# Mutations in a minibinder against the mercuric resistance operon regulatory protein

The target was the bacterial mercuric resistance operon regulatory protein.

Target sequence: MNIQIGEFAKRTACPIQTIRYYEREGLLPPPDRSSGNFRLYSERHIERLQFILHCRSLDMPLNDVRTLLRYRERPDEDCGAVNTLLDKHIEEVERRIEALGVLKHHLCALRETCSDGRAAEACGILQGLSEGSGTCTGDGTHR

Starting binder sequence: SRLEEILDEAERLRYMIANTGSAARREELMEELGMAQLAIEDIVRDVDDPEEKEEALRRVRERQ

Modelled complex:
């Protein structure tokens, strides 16, 4: 079944601009043309776009998506390269989780400096956030 | 670099959008700007090194 770009965008929940971008980048093959010169997208286009969108939802780099698309078209090849690519991506995600863990630890520490609802001028949270500037607020005698 | 080239192109597109009197031409330019923004997002996302990614984000933010 062949559909125009408006219906294609609806069925895939993908903005038309993003579809056109993927065509320009070569991830999505150009559509066929009807006798009236309208762009026509097939079920193959739908399946391919859905695969691309799924990979991007996993925060996979565009070049890795290109590699996966190539392997989809060569079903005889060993899955070893696909496994390696996925393992690399998992390691990157693990590094980001660790970095966010450090950030969370720092925010929790800041939160504990002013847990009793004290006045803003005595609040350790506001003071801790200010220390990076080397300036203090008050009567003008601070460093 | 490829990021700098696309950032330059986005700036040129914003200038042309602001200075065209043609609604049809403006619509075409806005679509090109949207694609450039998508390309920028992909380039930054694809940077592996965290420090390089932070630097790329700063450069994008500065040119917004």
């Amino acid at each position: 079944m062949n559909i125009q770009i408006g219906e294609f965008a609806k069925r895939t929940a993908c903005p038309i601009q993003t579809i056109r971008y993927y065509e320009r980048e070569g991830l999505l093959p150009p559509p066929d043309r009807s006798s009236g010169n309208f762009r026509l997208y097939s079920e193959r286009h739908i399946e391919r776009l859905q695969f691309i969108l799924h990979c991007r939802s996993l925060d996979m780099p565009l070049n890795d998506v290109r590699t996966l698309l190539r392997y989809r078209e060569r079903p005889d090849e060993d899955c070893g390269a696909v496994n390696t690519l996925l393992d690399k991506h998992i390691e990157e995600v693990e590094r980001r989780i660790e970095a966010l863990g450090v950030l969370k630890h720092h925010l929790c520490a800041l939160r504990e400096t002013c847990s009793d609802g004290r006045a803003a001028e005595a609040c350790g949270i506001l003071q801790g956030l200010s220390e990076g500037s080397g300036t203090c607020t008050g009567d003008g005698t601070h460093r | 670099s490829r990021l700098e080239e696309i950032l330059d192109e986005a700036e040129r597109l914003r200038y042309m959008i602001a200075n065209t009197g043609s609604a049809a031409r403006r619509e075409e330019l806005m679509e090109e700007l949207g694609m450039a923004q998508l390309a920028i997002e992909d380039i930054v996302r694809d940077v592996d090194d965290p420090e390089e990614k932070e630097e790329a984000l700063r450069r994008v933010r500065e040119r917004q």

All structures and binding effects described here were computed, and none was measured experimentally.

## Arg45Pro

Arg45Pro, in helix 2 of the starting binder, lowered predicted affinity. The arginine had formed a salt bridge with target Asp59 while resting against the like-charged Arg56. The mutant could not be placed reliably, perhaps because proline both removed the bridge and distorted the helix. The starting design remained the template.

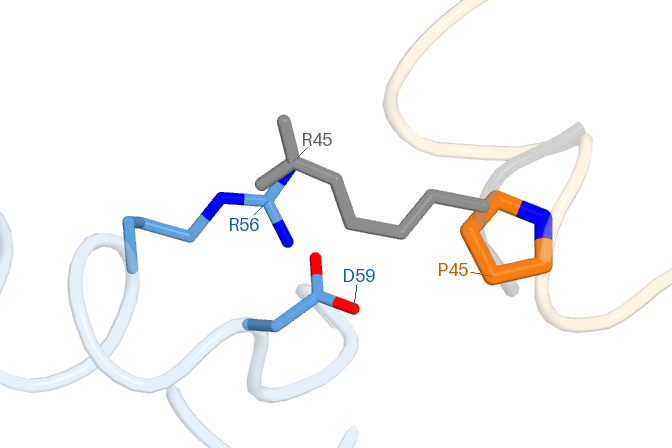
Arg45Pro overlaid on the earlier design's pose, with the old side chain gray, the new one orange, and target Arg56 and Asp59 blue. In every panel, a dashed line is a polar contact in that particular model; the text goes by what most predictions agree on, which may be fewer bonds.

## Ile6Tyr

With Ile6Tyr, in helix 1, predicted affinity rose sharply. Isoleucine had made no persistent contact, whereas tyrosine lay against target Tyr21, Arg24 and Glu25 and hydrogen-bonded to Glu25. Its longer reach and polar tip probably brought helix 1 into the interface. Binder Glu9 also gained a salt bridge to target Arg24, while binder Glu32 switched from Arg24 to Arg20. This mutant became the template.

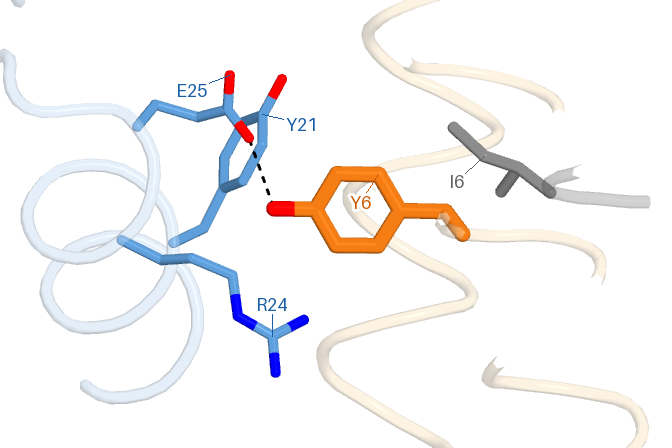
Ile6Tyr with target Tyr21, Arg24 and Glu25.

## Ala39Gly

Ala39Gly, in helix 2, gave a far poorer predicted binder. The alanine methyl group had rested on target Tyr21, which glycine only grazed, and binder Tyr6 lost its packing against target Glu25. Reduced nonpolar contact and glycine's low helix propensity may both have contributed. Alanine was retained.

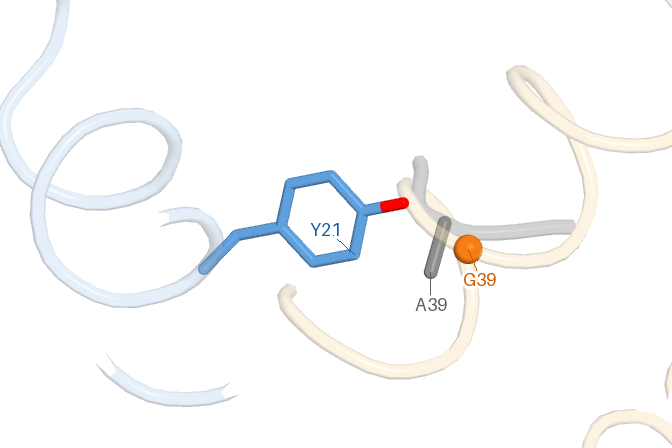
Ala39Gly beside target Tyr21.

## Met35Val

The predicted effect of Met35Val, in helix 2, was positive. Methionine had contacted target Arg20, Tyr21 and Arg24, while valine sat against Gln17, Arg20 and Tyr21. A compact, less flexible side chain apparently suited this stretch of target helix, despite losses that included the bridge from binder Glu32 to target Arg20. Val35 was carried forward.

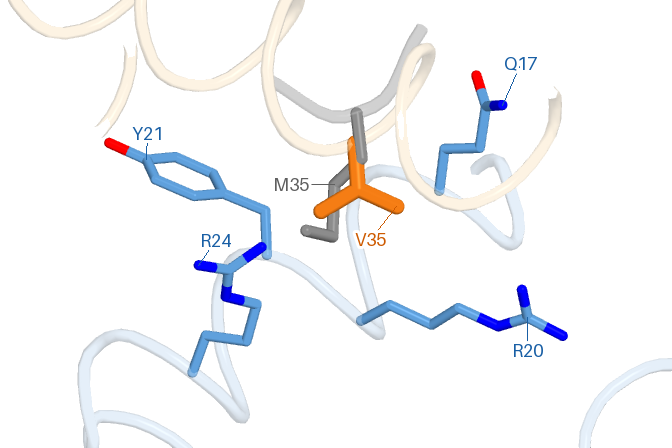
Met35Val with target Gln17, Arg20, Tyr21 and Arg24.

## Ala39Phe

The Ala39Phe mutant was expected to be a much weaker binder than the template. The ring reached beyond target Tyr21 to Tyr22 and Leu62, but the binder shifted, breaking its Glu31 salt bridge to target Arg20 and its Asp42 hydrogen bond to Tyr21. The site seemed too tight for phenylalanine, and the mutation was dropped.

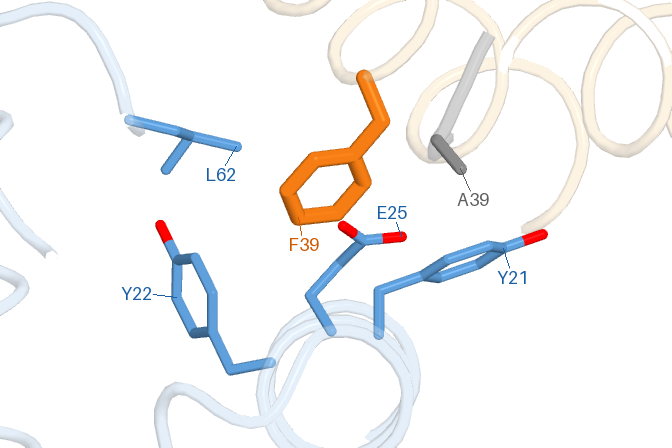
Ala39Phe among target Tyr21, Tyr22, Glu25 and Leu62.

## Ile43Trp

Predicted affinity fell steeply with Ile43Trp, in helix 2. Isoleucine had only brushed target Tyr21, and tryptophan found no lasting partner, although binder Glu32 regained its bridge to target Arg20. These contacts did not explain so large a loss. The template was unchanged.

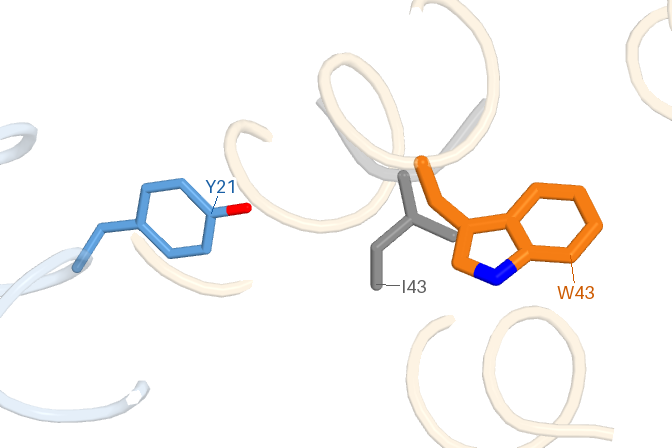
Ile43Trp near target Tyr21.

## Asp48Arg

Asp48Arg, in a binder loop, produced a better predicted binder. Aspartate had placed a negative charge near target Glu92, whereas arginine packed against that residue, so relief of repulsion was a plausible cause. Binder Tyr6 also recovered its packing on target Glu25, and binder Glu32 its bridge to Arg20. Arg48 joined Tyr6 and Val35 in the template.

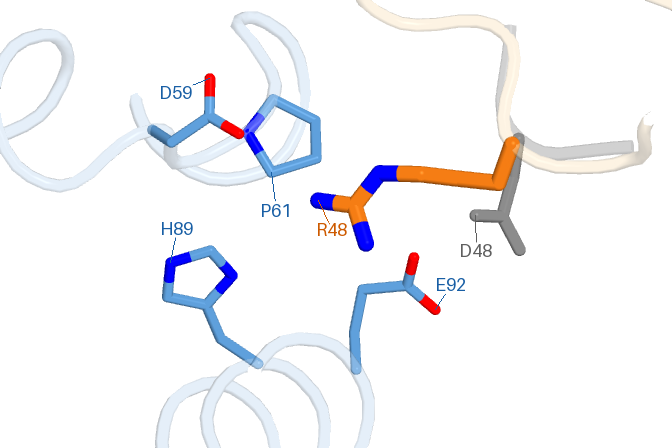
Asp48Arg with target Asp59, Pro61, His89 and Glu92.

## Val35Trp

Val35Trp had a strongly negative predicted effect. Valine had fitted against target Gln17, Arg20 and Tyr21, but no dependable binding arrangement emerged for the mutant. The indole may have been too bulky for this site, although its contacts could not be assessed. Valine was kept.

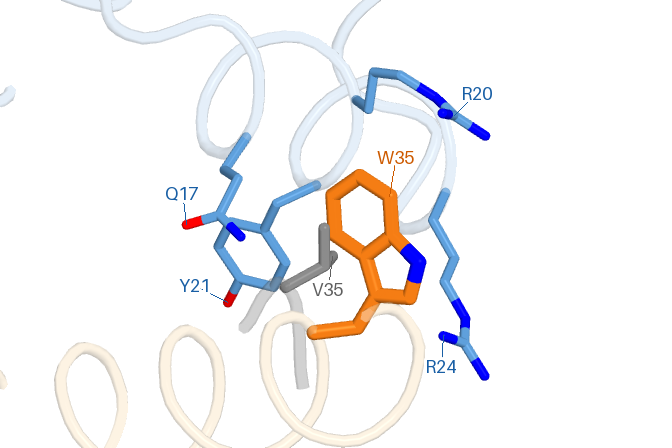
Val35Trp with target Gln17, Arg20, Tyr21 and Arg24.

## Ala39Pro

A much poorer predicted binder resulted from Ala39Pro. Like alanine, proline touched target Tyr21, but binder Tyr6 no longer packed against target Arg24 and Glu25. Proline lacks the amide hydrogen needed within a helix, so backbone distortion may have spread across the interface. The mutation was not adopted.

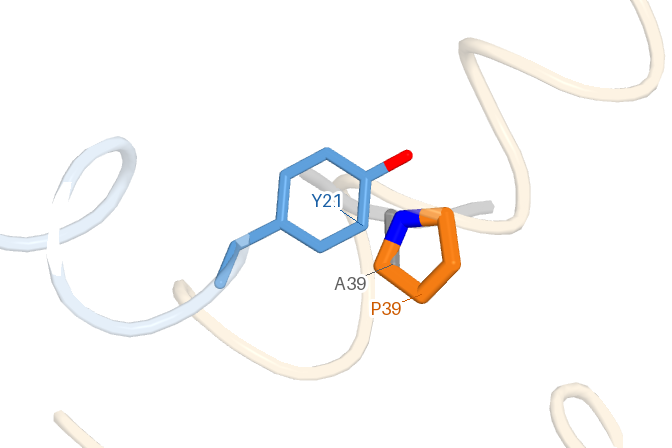
Ala39Pro beside target Tyr21.

## Glu31Leu

Glu31Leu, in helix 2, caused a large fall in predicted affinity. Glutamate had made a backbone hydrogen bond to target Gln17 and a salt bridge with Arg20. Leucine kept neither and simply leaned on Gln17, which was probably too little compensation. Glu31 stayed in the template.

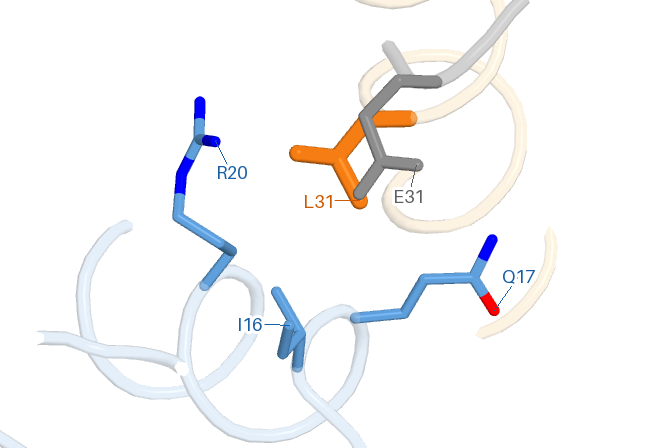
Glu31Leu with target Ile16, Gln17 and Arg20.

## Tyr6Thr

Tyr6Thr was expected to make the binder far weaker. Threonine scarcely reached target Arg24 and lost tyrosine's packing and hydrogen bond with Glu25, while binder Val35 lost contact with target Gln17 and Arg20. Like the original isoleucine, this β-branched residue appeared too short to span the gap, and tyrosine was retained.

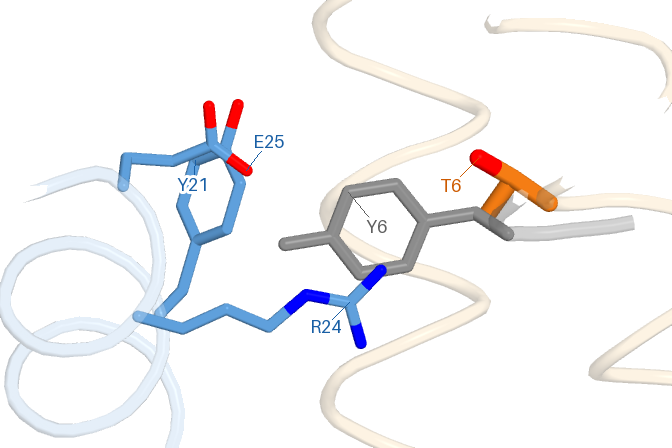
Tyr6Thr with target Tyr21, Arg24 and Glu25.

## Glu31Tyr

Predicted affinity was essentially unchanged by Glu31Tyr. The salt bridge to target Arg20 disappeared, but tyrosine preserved the backbone hydrogen bond to Gln17 and packed against both residues. Set beside the leucine result, this suggested that the charge was dispensable if the hydrogen bond and some contact with Arg20 survived. The template kept glutamate.

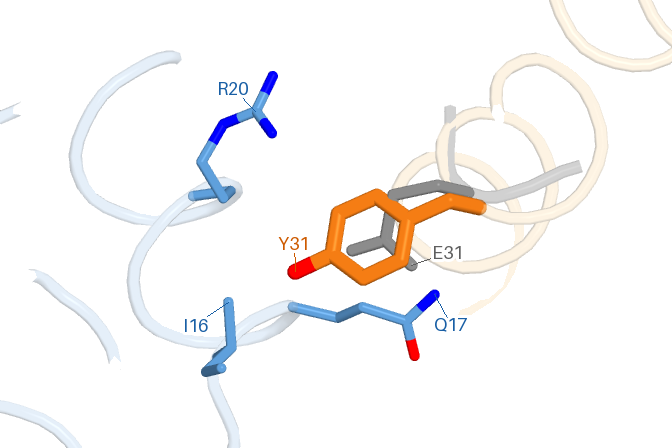
Glu31Tyr with target Ile16, Gln17 and Arg20.

## Val35Tyr

For Val35Tyr, the predicted effect was large and negative. Tyrosine added target Arg24 to valine's partners, but binder Tyr6 lost its packing on Arg24 and Glu25, and binder Glu32 replaced Glu9 in bridging Arg24. Binder Arg2 also came near the like-charged target Arg66. The ring seemingly crowded out helix 1 and was not carried forward.

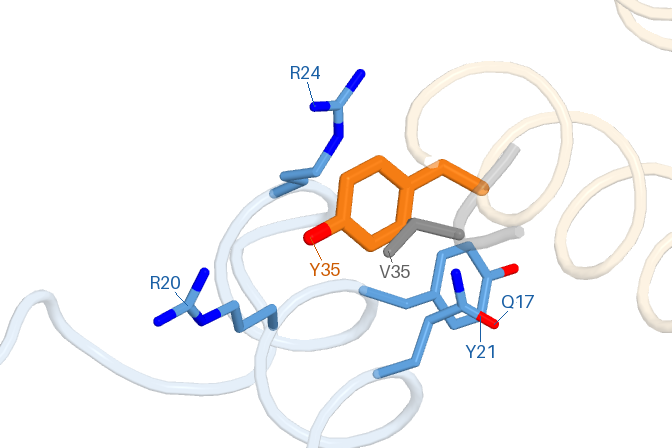
Val35Tyr with target Gln17, Arg20, Tyr21 and Arg24.

## Leu38Ile

Leu38Ile, in helix 2, gave a predicted binder comparable to the template. Both isomers lay against target Gln17, Thr18 and Tyr21, suggesting that this patch accepted either branching pattern in a nonpolar side chain of this size. Leucine remained.

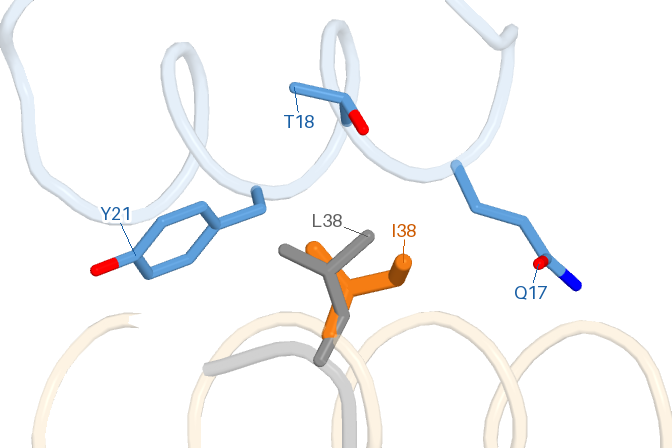
Leu38Ile with target Gln17, Thr18 and Tyr21.

## Arg59Glu

The predicted effect of Arg59Glu, in binder helix 3, was about neutral. Neither side chain engaged the target consistently, which probably explained why reversing the charge mattered little. Binder Glu31 gained a hydrogen bond to target Gln17 without evident benefit, and the template stood.

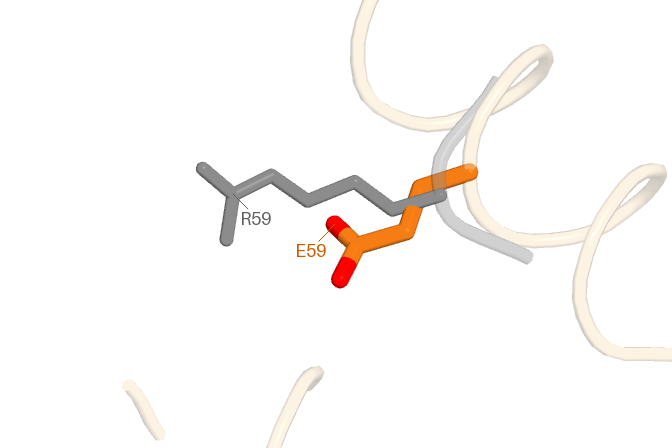
Binder mutation Arg59Glu, with no target residue near enough to be drawn.

## Ile43Trp in the Arg48 background

Repeated on the template carrying Arg48, Ile43Trp lowered predicted affinity. The glancing contact with target Tyr21 again vanished, and this time binder Tyr6 lost its packing against target Glu25. Tryptophan may have disturbed the binder's own helix packing in both backgrounds, but the contacts did not establish this. Isoleucine was kept.

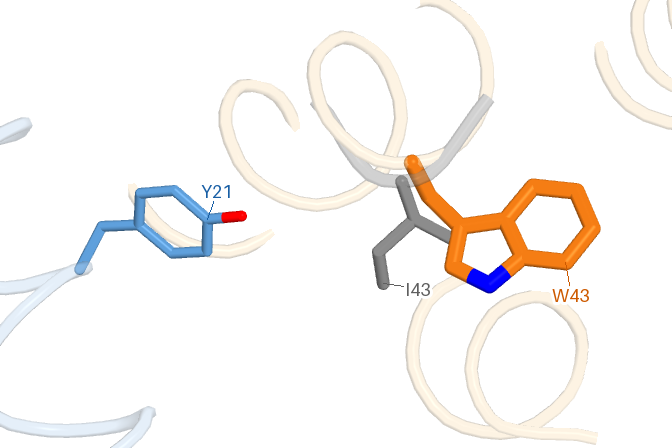
Ile43Trp in the Arg48 background, near target Tyr21.

## Ile6Tyr/Met35Val/Asp48Arg

The best design overall was Ile6Tyr/Met35Val/Asp48Arg, a far better predicted binder than the start, with a confidently modelled interface.

Final binder sequence: SRLEEYLDEAERLRYMIANTGSAARREELMEELGVAQLAIEDIVRDVRDPEEKEEALRRVRERQ

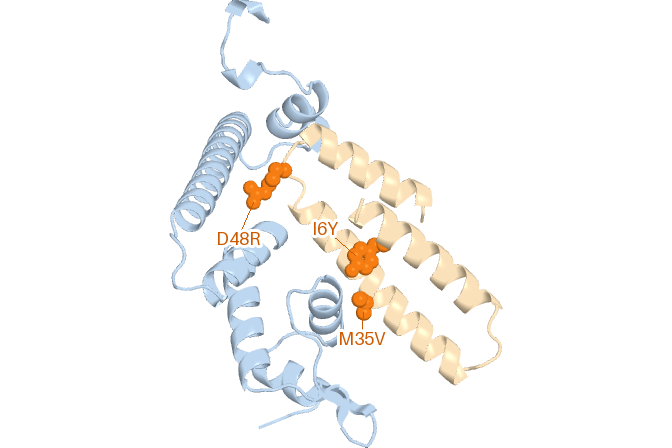
The final complex, with the target pale blue, the binder pale orange, and the side chains from Ile6Tyr/Met35Val/Asp48Arg as orange spheres.

The predictions favored a binder whose helix 2 covered target Tyr21 and its neighbors with closely fitting nonpolar side chains: compact valine at position 35, leucine or isoleucine at 38, and alanine at 39. On helix 1, they favored tyrosine at 6, long enough to reach target Arg24 and hydrogen-bond to Glu25. Position 31 accepted glutamate or tyrosine, each engaging both target Gln17 and Arg20, and arginine was preferred to aspartate at 48, facing target Glu92.

Complementary charges surrounded this core in the model. Binder Arg2 paired with target Glu25, Glu9 with target Arg24, Glu32 with target Arg20, Asp42 and Asp46 with target Arg56, and Arg45 with target Asp59, although their individual contributions were not isolated. The predictions disfavored proline at binder positions 39 and 45, glycine at 39, threonine at 6, leucine at 31, and bulky aromatic residues at 35, 39 and 43.